The target is a GIY-YIG nuclease family protein from Synechococcus elongatus, and the binder is a 69-residue minibinder.

Target sequence: MTPALNELPLQPFVDAEGQLPLAELEGIGIYAIYDRDRQLQLIHYSRNVSLSLQQHLLRQPDRCYWFRAQRCDRPDRQQLEALQQAWLAEQLQVPPGNGDQAADWEPRLDVRQWLPESELTAILTASDFEQPQLLKAAARRWETELLAQLTARGVRQSLRFDPKQKELGRLTLKSDRPTVSVITP

Starting binder sequence: NERERRRERIKRKWKKKIKEYLEKQGYSSDIEYEFFFFYDEFYDDDDDDYDAYVYVDGYYYRFNADFLQ

Predicted starting complex, target first:
Amino acid sequence: MTPALNELPLQPFVDAEGQLPLAELEGIGIYAIYDRDRQLQLIHYSRNVSLSLQQHLLRQPDRCYWFRAQRCDRPDRQQLEALQQAWLAEQLQVPPGNGDQAADWEPRLDVRQWLPESELTAILTASDFEQPQLLKAAARRWETELLAQLTARGVRQSLRFDPKQKELGRLTLKSDRPTVSVITP
Amino acid sequence: NERERRRERIKRKWKKKIKEYLEKQGYSSDIEYEFFFFYDEFYDDDDDDYDAYVYVDGYYYRFNADFLQ
Repeated sequence: MTPALNELPLQPFVDAEGQLPLAELEGIGIYAIYDRDRQLQLIHYSRNVSLSLQQHLLRQPDRCYWFRAQRCDRPDRQQLEALQQAWLAEQLQVPPGNGDQAADWEPRLDVRQWLPESELTAILTASDFEQPQLLKAAARRWETELLAQLTARGVRQSLRFDPKQKELGRLTLKSDRPTVSVITP
Repeated sequence: NERERRRERIKRKWKKKIKEYLEKQGYSSDIEYEFFFFYDEFYDDDDDDYDAYVYVDGYYYRFNADFLQ
């Protein structure tokens, strides 16, 4: 028996202490994201709910205020897709992130989507030795802006990005979970 | 198609590393296990967009992308 979406607790992205209450959400699951006015924005599943919610917050800080989520212990994509459809069927309208604004909700953070076209062109025409350094510098500038936006939202928790991904122009969050884990069915 | 070929190449890389890991943990080289390859719909372009799961001896082992490093 899968819970109805409205049976799950509505939780804030940022709590009163400035923390992201996402520790129990490390792992496979499904989530729903709500804006400041509690309007549903996106229903989606992922291999790591905690990281996905953090990346959504970084990409859409003005639209990520509340969430509901359910962890799933098994790597069953068909079950997760069925859950997503069941939650969508509860709604009177398709959430924007599941419809015409889906591209705005891709959580990947890549400087190629952020940089002005002229700056990106200059980076992409640089030598093979220079490109990683230029991409890393751009990623660091963007990181500064994104972290400032989180501070403005009241976040007091540090987020850790993978430094190797910055040479590729990407801001990718690192999980604190072990490289290998045992999960009892 | 090209996306499926990439996924199969990544799966073979995972299976090789996981076999080595299970042998170091004391499992027989002949051990039978179920393998699951899991990715988000948004994230299927890079090697680190995937997690691997192995079901063996009644347990799931989860391997994240850092395992391939």

Every structure and every outcome below comes from computation, with model-built interfaces being scored; nothing here is a laboratory measurement.

## Step 1: Y43E + N64H

Can two loop positions change their chemistry? In the starting design, which is the first template, binder Tyr43 rests against the target's Pro107 and Arg108. Binder Asn64 contacts target Thr179 and pairs with it backbone to backbone. The substitutions put an acid at 43 and a histidine at 64.

Prediction: the pair is harmless, with predicted affinity about the same, so the template stays as it was. Glu43 gives up Pro107 but forms a salt bridge with Arg108, while His64 keeps the Thr179 contacts and adds a hydrogen bond to the backbone of Pro178. The new charge pairing may offset the lost aromatic contact.

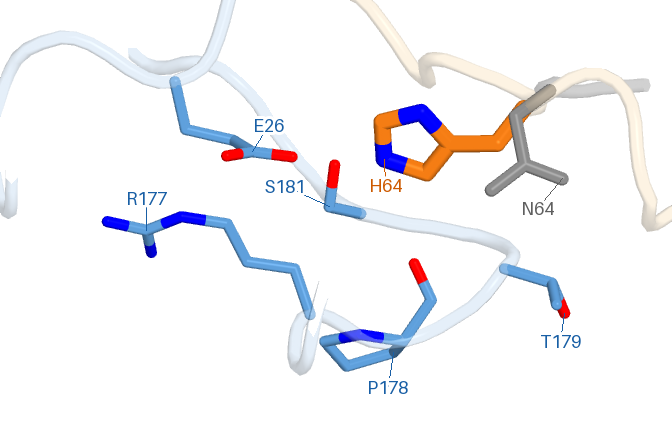
N64H in close-up, with the old side chain gray, the new one orange, and the target's Glu26, Arg177, Pro178, Thr179 and Ser181 blue. The close-ups each come from a single predicted structure, whose polar contacts are dashed; only those that persist from model to model count as bonds in the text.

## Step 2: D40Y + D51Q + R62Q + D66S

What if four charged side chains become neutral? Asp40, in a loop, touches target Ser46 and hydrogen-bonds to the backbone of Arg47. Asp51, on strand 2, forms a salt bridge with Arg47. Arg62, on strand 3, reaches Ile183, Ser181 and the backbone of Pro178, though it lies near the like-charged Arg177. Asp66 only grazes Thr179.

Prediction: the set is damaging, with predicted affinity far lower, and the template is unchanged. The model no longer places the binder convincingly, so the new contacts can't be read. Losing the acid opposite Arg47 probably contributes, but the four changes can't be separated.

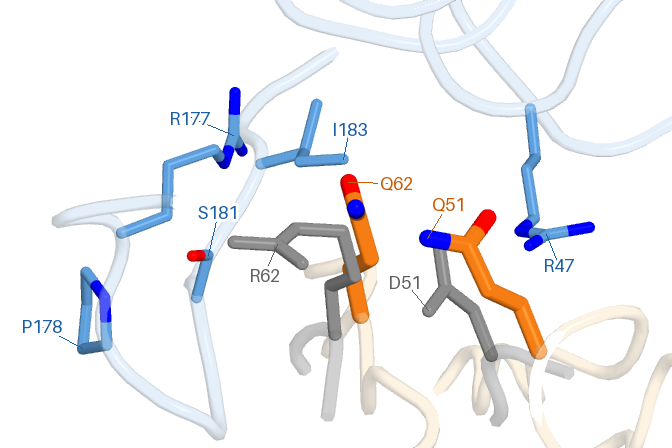
R62Q and D51Q in close-up, with the target's Arg47, Arg177, Pro178, Ser181 and Ile183.

## Step 3: Y53I + F63S

How much do two aromatic strand residues matter? Tyr53, on strand 2, lies against target Ile28, Pro75 and Ile183. Phe63, on strand 3, covers target Val180. Isoleucine keeps position 53 greasy without the ring; serine makes position 63 small and polar.

Prediction: predicted affinity falls steeply, and the template stays put. Here too the modelled complex loses its definite arrangement. A small polar side chain is a poor match for Val180, which may be part of the reason, but neither substitution is tested alone.

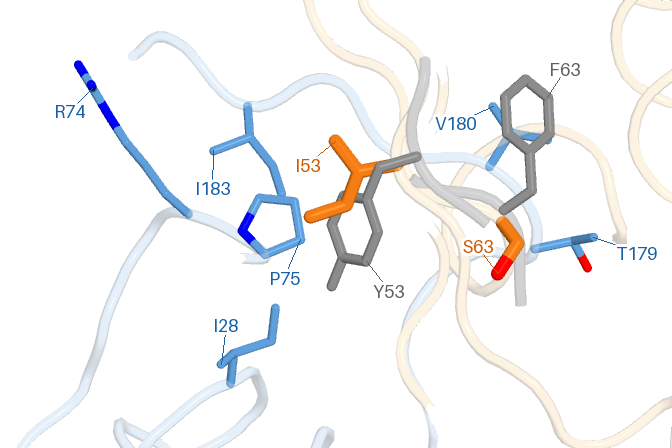
Y53I and F63S, with the variant laid onto the earlier design's pose, near the target's Ile28, Arg74, Pro75, Thr179, Val180 and Ile183.

## Step 4: D30S + F36Y

Does a hydroxyl group fit beside a proline? Phe36, on strand 1, sits against target Pro75, and F36Y keeps its ring while adding the hydroxyl. Asp30 is in a loop with no steady target contact, and D30S removes its charge.

Prediction: the pair is advantageous, with predicted affinity plainly higher. Both substitutions carry forward in a new template. Tyr36 still meets Pro75, Ser30 still touches nothing steadily, and Tyr60 loses its contact with Ile183. The contacts therefore don't explain the gain.

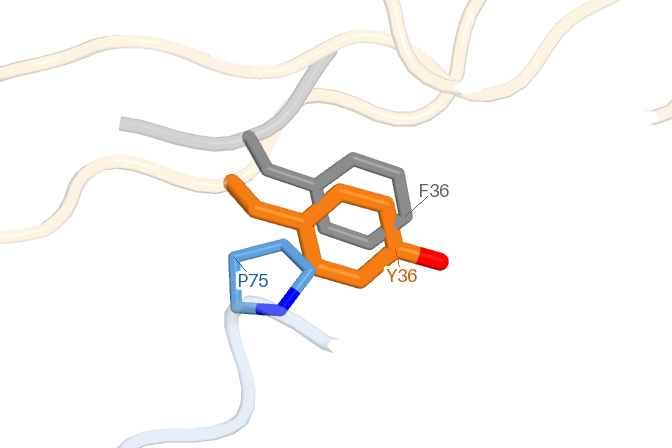
F36Y in close-up, beside the target's Pro75.

## Step 5: Y21M + Y60L

Can flexible aliphatic side chains stand in for two tyrosines? Tyr21, on helix 1, touches target Val180. Tyr60, on strand 3, lies against Arg74, Pro75 and Pro185 and pairs through its backbone with Ile183.

Prediction: the swap is harmful. Predicted affinity drops plainly, and the template is kept. Met21 has no steady target contact. Leu60 holds the backbone pairing and gains Ile183, but loses Arg74 and both prolines. Leucine lacks the aromatic ring that tyrosine offers those residues, a likely part of the cost.

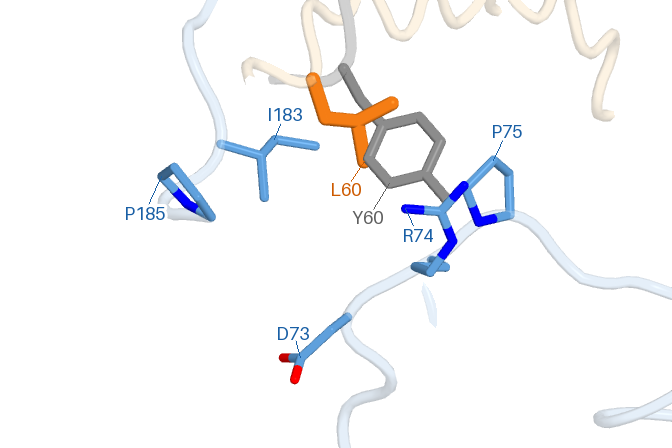
Y60L in close-up, with the target's Asp73, Arg74, Pro75, Ile183 and Pro185.

## Step 6: Y21V + Y43W

What do a smaller residue on the helix and a larger one in the loop do together? Tyr21 again covers target Val180. Tyr43 touches Pro107 and Arg108 and, in this template, hydrogen-bonds to Gln55.

Prediction: predicted affinity is much lower, so the template does not change. Val21 loses its steady contact, probably because it is too small to replace tyrosine. Trp43 holds on to Pro107 and Arg108 and adds Ser52, but the Gln55 hydrogen bond is gone. How the blame divides between the two is unknown.

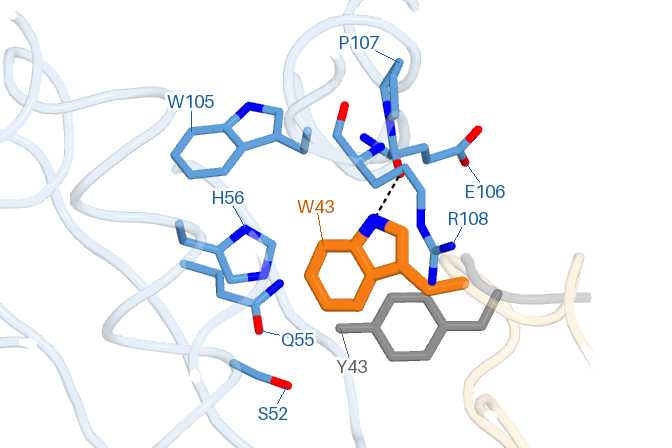
Y43W in close-up, with the target's Ser52, Gln55, His56, Trp105, Glu106, Pro107 and Arg108.

## Step 7: Y39W + F42W + Y53A + R62L

Does more bulk in the loop make up for less on the strands? Tyr39 touches target Arg77. Phe42 meets His44, Glu106 and Pro107, and its backbone hydrogen-bonds to Arg108. Tyr53 lies against Ile28 and Pro75. Arg62 has its hydrogen bonds to Ser181 and the Pro178 backbone, plus contact with Arg177 and Ile183.

Prediction: the combination is harmful, with predicted affinity plainly lower, and the template holds. The binder shifts on the target. Trp42 moves to a new patch that includes Arg47, Arg77 and Leu80, Trp39 and Ala53 make only slight contact, and Leu62 loses the side-chain hydrogen bonds. An uncharged, nonpolar leucine cannot replace those bonds, though the shift clouds any single cause.

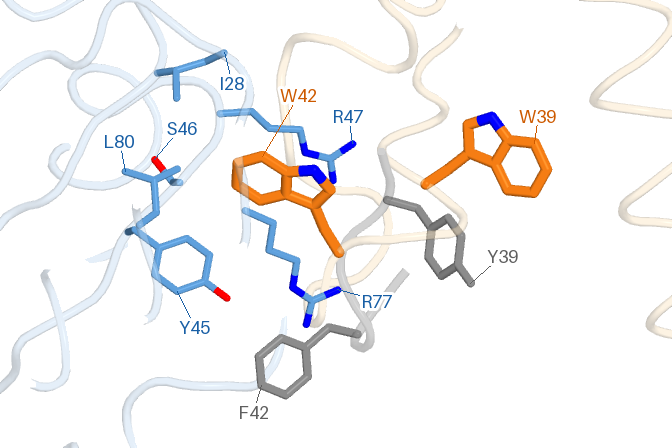
F42W and Y39W, with the old binder laid onto the new pose, near the target's Ile28, Tyr45, Ser46, Arg47, Arg77 and Leu80.

## Step 8: D40S + D46E

Is a small polar residue enough at position 40? Asp40 touches target Ser46 and Arg47 and hydrogen-bonds to Arg47's backbone. Asp46, also in the loop, has no steady target contact in this template, and D46E lengthens it while keeping its charge.

Prediction: predicted affinity decreases plainly, and the template remains. Ser40 loses the Arg47 hydrogen bond and makes only faint contact with Arg77. Glu46 still has no steady partner. Serine is shorter and uncharged, so it is probably a weaker match for this basic patch.

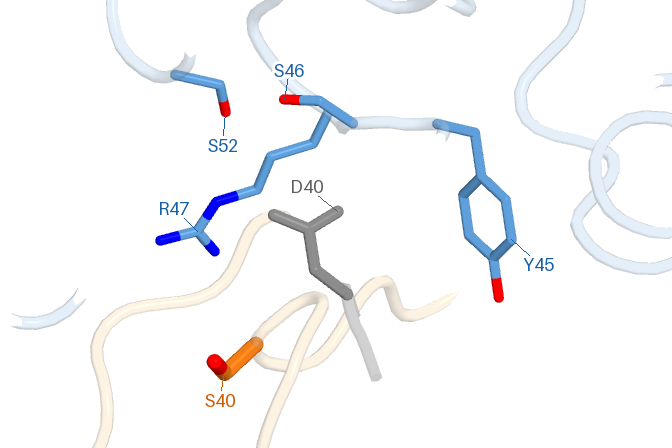
D40S in close-up, with the target's Tyr45, Ser46, Arg47 and Ser52.

## Step 9: E41F + D45Q + Y60F + Y61F

Do the strand 3 tyrosines need their hydroxyls? Tyr60 touches target Arg74, Pro75 and Pro185, and Tyr61 touches Val182. In the loop, Glu41 scarcely meets His44 and Asp45 has no steady contact; they become phenylalanine and glutamine.

Prediction: the four together are harmful, with a plain loss of predicted affinity and no change to the template. Yet Phe60 and Phe61 keep the contacts of the tyrosines, Phe41 rests on His44, and Gln45 hydrogen-bonds to Arg108. Tyr43 does lose Arg108, but the contacts offer no clear explanation.

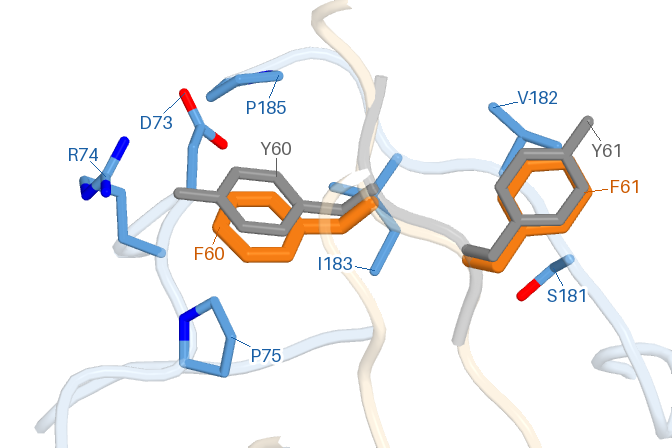
Y60F and Y61F in close-up, with the target's Asp73, Arg74, Pro75, Ser181, Val182, Ile183 and Pro185.

## Step 10: E41D + F42E + D49N + D51E

Can the polar contacts around the loop be rearranged? Glu41 hardly meets target His44. Phe42 touches His44, Glu106 and Pro107. Asp49 and Asp51 each form a salt bridge with Arg47, and Asp49's backbone also hydrogen-bonds to it.

Prediction: the set is advantageous. Predicted affinity rises plainly, and all four substitutions join the template. Asp41 gains a salt bridge with Arg77, and Glu42 a hydrogen bond to His44 while still touching Pro107. Asn49 trades its salt bridge for a hydrogen bond, and Glu51 keeps its own. Better-placed negative charge near basic residues may help, though no one change can claim the gain.

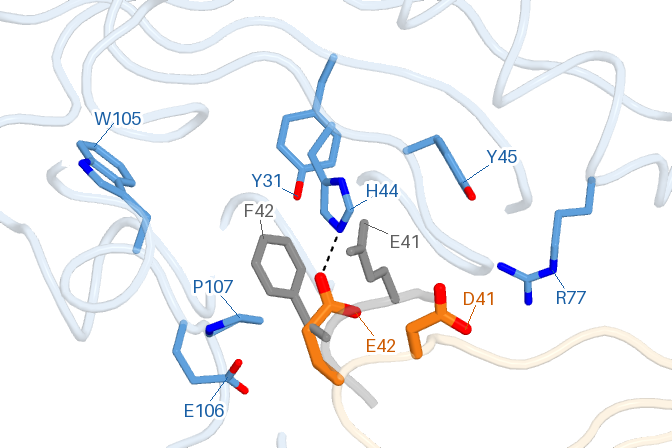
F42E and E41D in close-up, with the target's Tyr31, His44, Tyr45, Arg77, Trp105, Glu106 and Pro107.

## Step 11: E42M + D45L + F63Y + N64G

Will greasy side chains do in the acidic loop? Glu42 hydrogen-bonds to target His44, and Asp45 now bridges to both Arg108 and Arg170. On the far side of the interface, Phe63 covers Val180 and Asn64 contacts Thr179.

Prediction: the set is damaging, and predicted affinity falls a long way. The template is retained. Met42 touches only Glu106, and Leu45 has no steady contact. Tyr63 stays on Val180, and Gly64 keeps just its backbone pairing. Leucine carries no charge for the two arginines, a likely share of the loss.

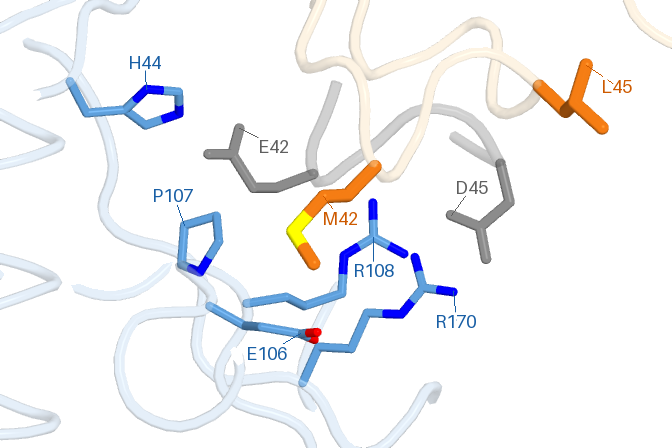
E42M and D45L in close-up, with the target's His44, Glu106, Pro107, Arg108 and Arg170.

## Step 12: W14F + F37L + D47E + D57G

Can residues away from the interface matter? Trp14 on helix 1, Phe37 on strand 1, and the loop residues Asp47 and Asp57 all lack steady target contact. The first two become smaller hydrophobic residues, Asp47 keeps its charge, and Asp57 loses its side chain.

Prediction: the changes are helpful, with predicted affinity plainly higher, and all four enter the template. None of the new residues gains a steady target contact. Arg62 does trade Ile183 for Ser181, and Asp48 comes close to the like-charged Asp162. Nothing in these contacts accounts for the improvement.

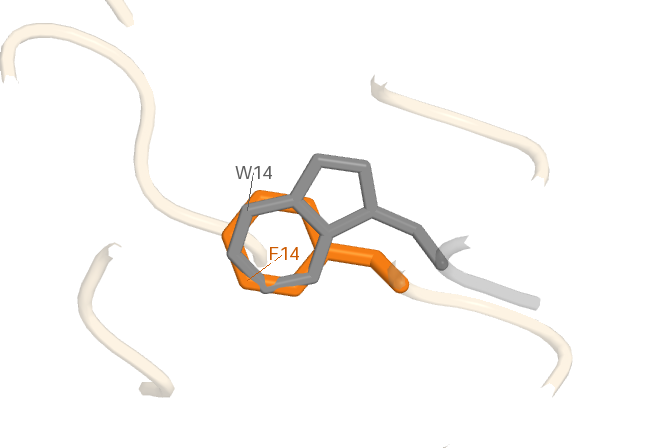
W14F in close-up, with no target residue close enough to be drawn.

## Step 13: Y43D + N49D + Y53M + R62Q

What happens when four contact residues change at once? Tyr43 touches target Pro107 and Arg108. Asn49 hydrogen-bonds to Arg47 through both backbone and side chain. Tyr53 covers Ile28 and Pro75, and Arg62 has its hydrogen bonds to Ser181 and the Pro178 backbone.

Prediction: predicted affinity is far lower, leaving the template in place. Asp43, Asp49 and Met53 all end without steady contact. Gln62 keeps its backbone pairing with Ser181 and hydrogen-bonds to Arg177, but loses the Pro178 bond. Phe38 also loses Arg77 and Leu80. Replacing two aromatic rings probably hurts, though the separate costs are hidden.

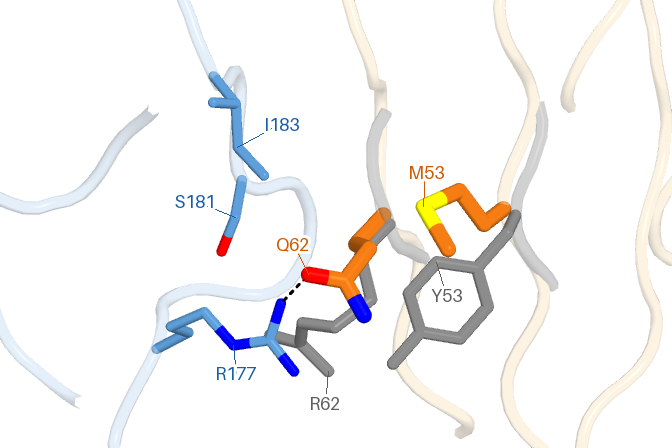
R62Q and Y53M, with the old binder laid onto the new pose, near the target's Arg177, Ser181 and Ile183.

## Step 14: D41A + D45Q + Y55R + D66V

How much does the binder rely on its acids? Asp41 bridges to target Arg77, Asp45 to Arg108 and Arg170, and Asp66 to Lys174. Tyr55, on strand 2, only brushes Pro185, and it becomes a positively charged arginine.

Prediction: the set is damaging, with a large drop in predicted affinity, and the template stands. The model finds no dependable placement for this variant. Three acids that face basic target residues vanish together, which likely weakens the charge match.

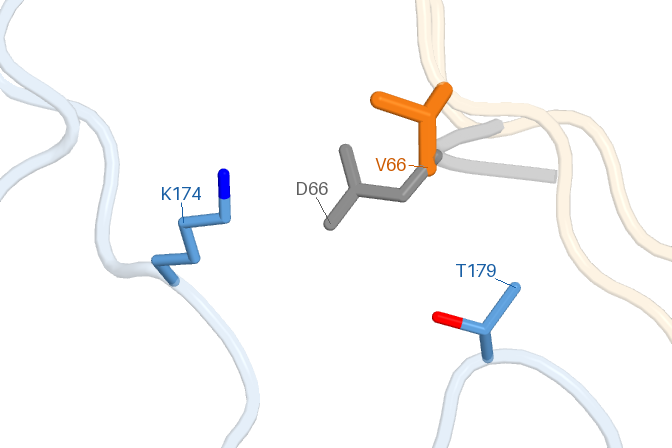
D66V, with the variant laid onto the earlier design's pose, near the target's Lys174 and Thr179.

## Step 15: F38P + Y43H + D46E + R62M

Can the broad contact made by Phe38 be replaced? From strand 1, this ring meets target Ile28, Arg47, Pro75, Arg77 and Leu80. Tyr43 touches Pro107 and Arg108, Asp46 hydrogen-bonds to Gln165, and Arg62 keeps its bonds to Ser181 and the Pro178 backbone.

Prediction: predicted affinity collapses, and the template carries on unaltered. The binding arrangement becomes too uncertain to interpret. Proline is smaller than phenylalanine and has no aromatic ring, so it probably leaves much of that surface uncovered, but three other changes accompany it.

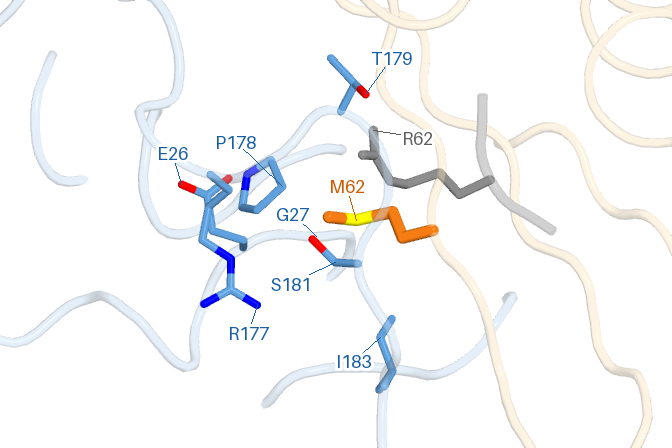
R62M in close-up, with the target's Glu26, Gly27, Arg177, Pro178, Thr179, Ser181 and Ile183.

## Step 16: D41Y + Y60L

Is a ring at 41 worth more than a charge? Asp41 forms a salt bridge with target Arg77. Tyr60 lies against Arg74, Pro75 and Pro185, and leucine is tried there with a new partner.

Prediction: the pair is harmful, with predicted affinity plainly lower, and the template is kept. Tyr41 turns to His44 and loses the salt bridge, since it has no negative charge to offer Arg77. Leu60 again exchanges Arg74 and the prolines for Ile183. Glu42 also loses its hydrogen bond to His44. Either substitution could be responsible.

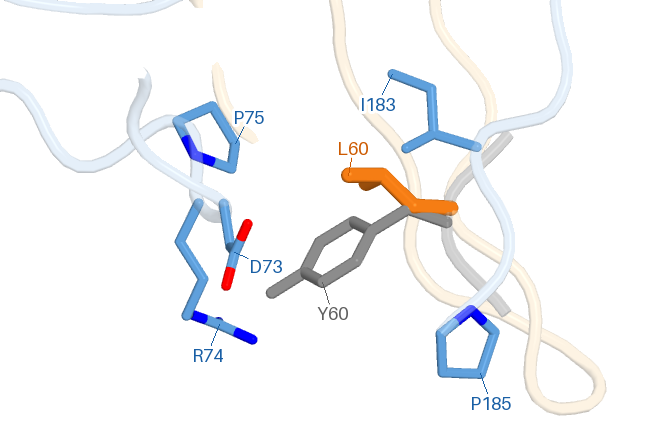
Y60L in close-up, with the target's Asp73, Arg74, Pro75, Ile183 and Pro185.

## Step 17: F38G + Y55W + G58L + N64Q

What if position 38 has no side chain at all? Phe38 still spans target Ile28, Arg47, Pro75, Arg77 and Leu80. Tyr55 and the loop residue Gly58 come only slightly near Pro185, and both become larger. Asn64 contacts Thr179, and N64Q lengthens it.

Prediction: the set is damaging. Predicted affinity is far lower, and the template persists. No reliable binding arrangement emerges from the model. Glycine cannot fill the space of an aromatic ring, a probable contributor, while the effects of the other three remain unknown.

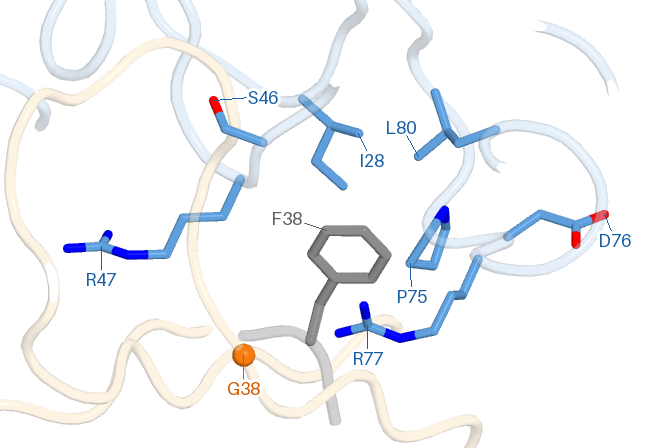
F38G, with the variant laid onto the earlier design's pose, near the target's Ile28, Ser46, Arg47, Pro75, Asp76, Arg77 and Leu80.

## Step 18: Y36H + E42P + Y59I + Y60L

Can three tyrosines and an acid give way together? Tyr36 sits against target Pro75, Tyr59 against Val182 and Thr184, and Tyr60 against Arg74, Pro75 and Pro185. Glu42 hydrogen-bonds to His44 and touches Pro107.

Prediction: predicted affinity declines plainly, and the template is not replaced. His36 keeps Pro75, Ile59 keeps only Val182, and Leu60 makes its usual trade for Ile183. Pro42 has no steady contact; its nonpolar side chain cannot replace glutamate's hydrogen bond. Several acids find new salt bridges with arginines, but these evidently don't make up the difference.

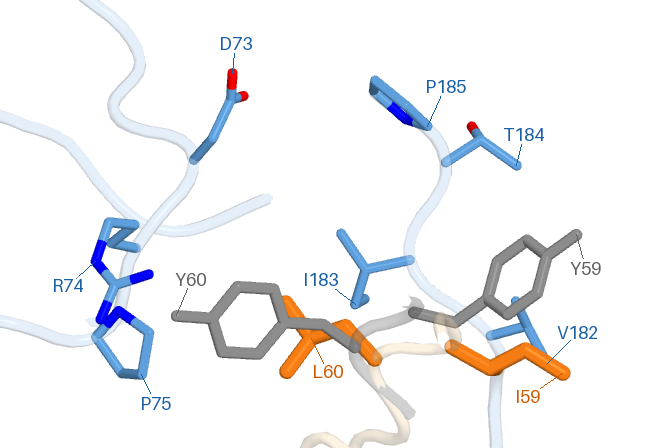
Y60L and Y59I in close-up, with the target's Asp73, Arg74, Pro75, Val182, Ile183, Thr184 and Pro185.

## What this target wants from a binder

The best design overall is the template from step 12, which carries D30S, F36Y, E41D, F42E, D49N, D51E, W14F, F37L, D47E and D57G. Its predicted affinity is far higher than that of the start.

Final binder sequence: NERERRRERIKRKFKKKIKEYLEKQGYSSSIEYEFYLFYDDEYDDDEDNYEAYVYVGGYYYRFNADFLQ

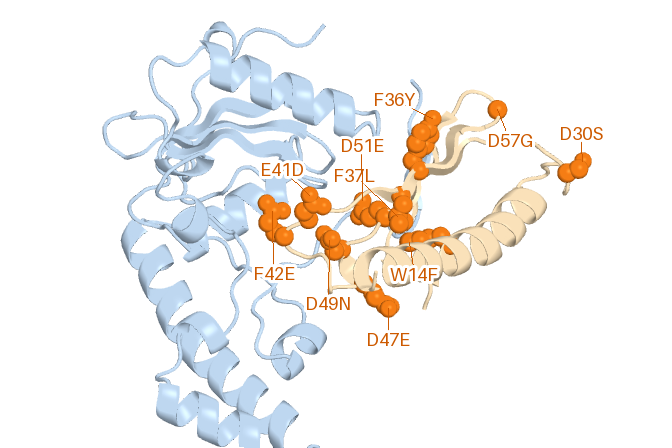
The whole final complex, with the target pale blue, the binder pale orange, and the side chains that differ from the start shown as orange spheres.

The predictions favor aromatic side chains on the strands. Phe38 covers the patch from target Ile28 to Leu80, Tyr36 and Tyr53 meet Pro75, and Tyr60 meets Arg74, Pro75 and Pro185. Every variant that removes the ring at 38, 53 or 60 is predicted to do worse, though always alongside other changes. On the helix, Tyr21 reaches Val180, and neither methionine nor valine keeps that contact.

The loop calls for acids facing the target's basic residues: Asp41 for Arg77, Asp45 for Arg108 and Arg170, and Glu51 for Arg47. Glu42 suits His44. Asn49 also serves Arg47, so not every position there needs a charge. Position 43 is less clear: glutamate is tolerated, while tryptophan, aspartate and histidine all appear in much weaker combinations.

Arg62 deserves protection despite its like-charged neighbor Arg177. Glutamine, leucine and methionine all accompany losses there, perhaps because none fully replaces its hydrogen bonds to Ser181 and the Pro178 backbone.

The predictions advise against proline or glycine at 38, greasy residues in place of the loop acids, and several contact residues changed at once. They also leave a caution: two of the three improvements have no explanation in the contacts, and since every step combines substitutions, these preferences are patterns rather than proofs.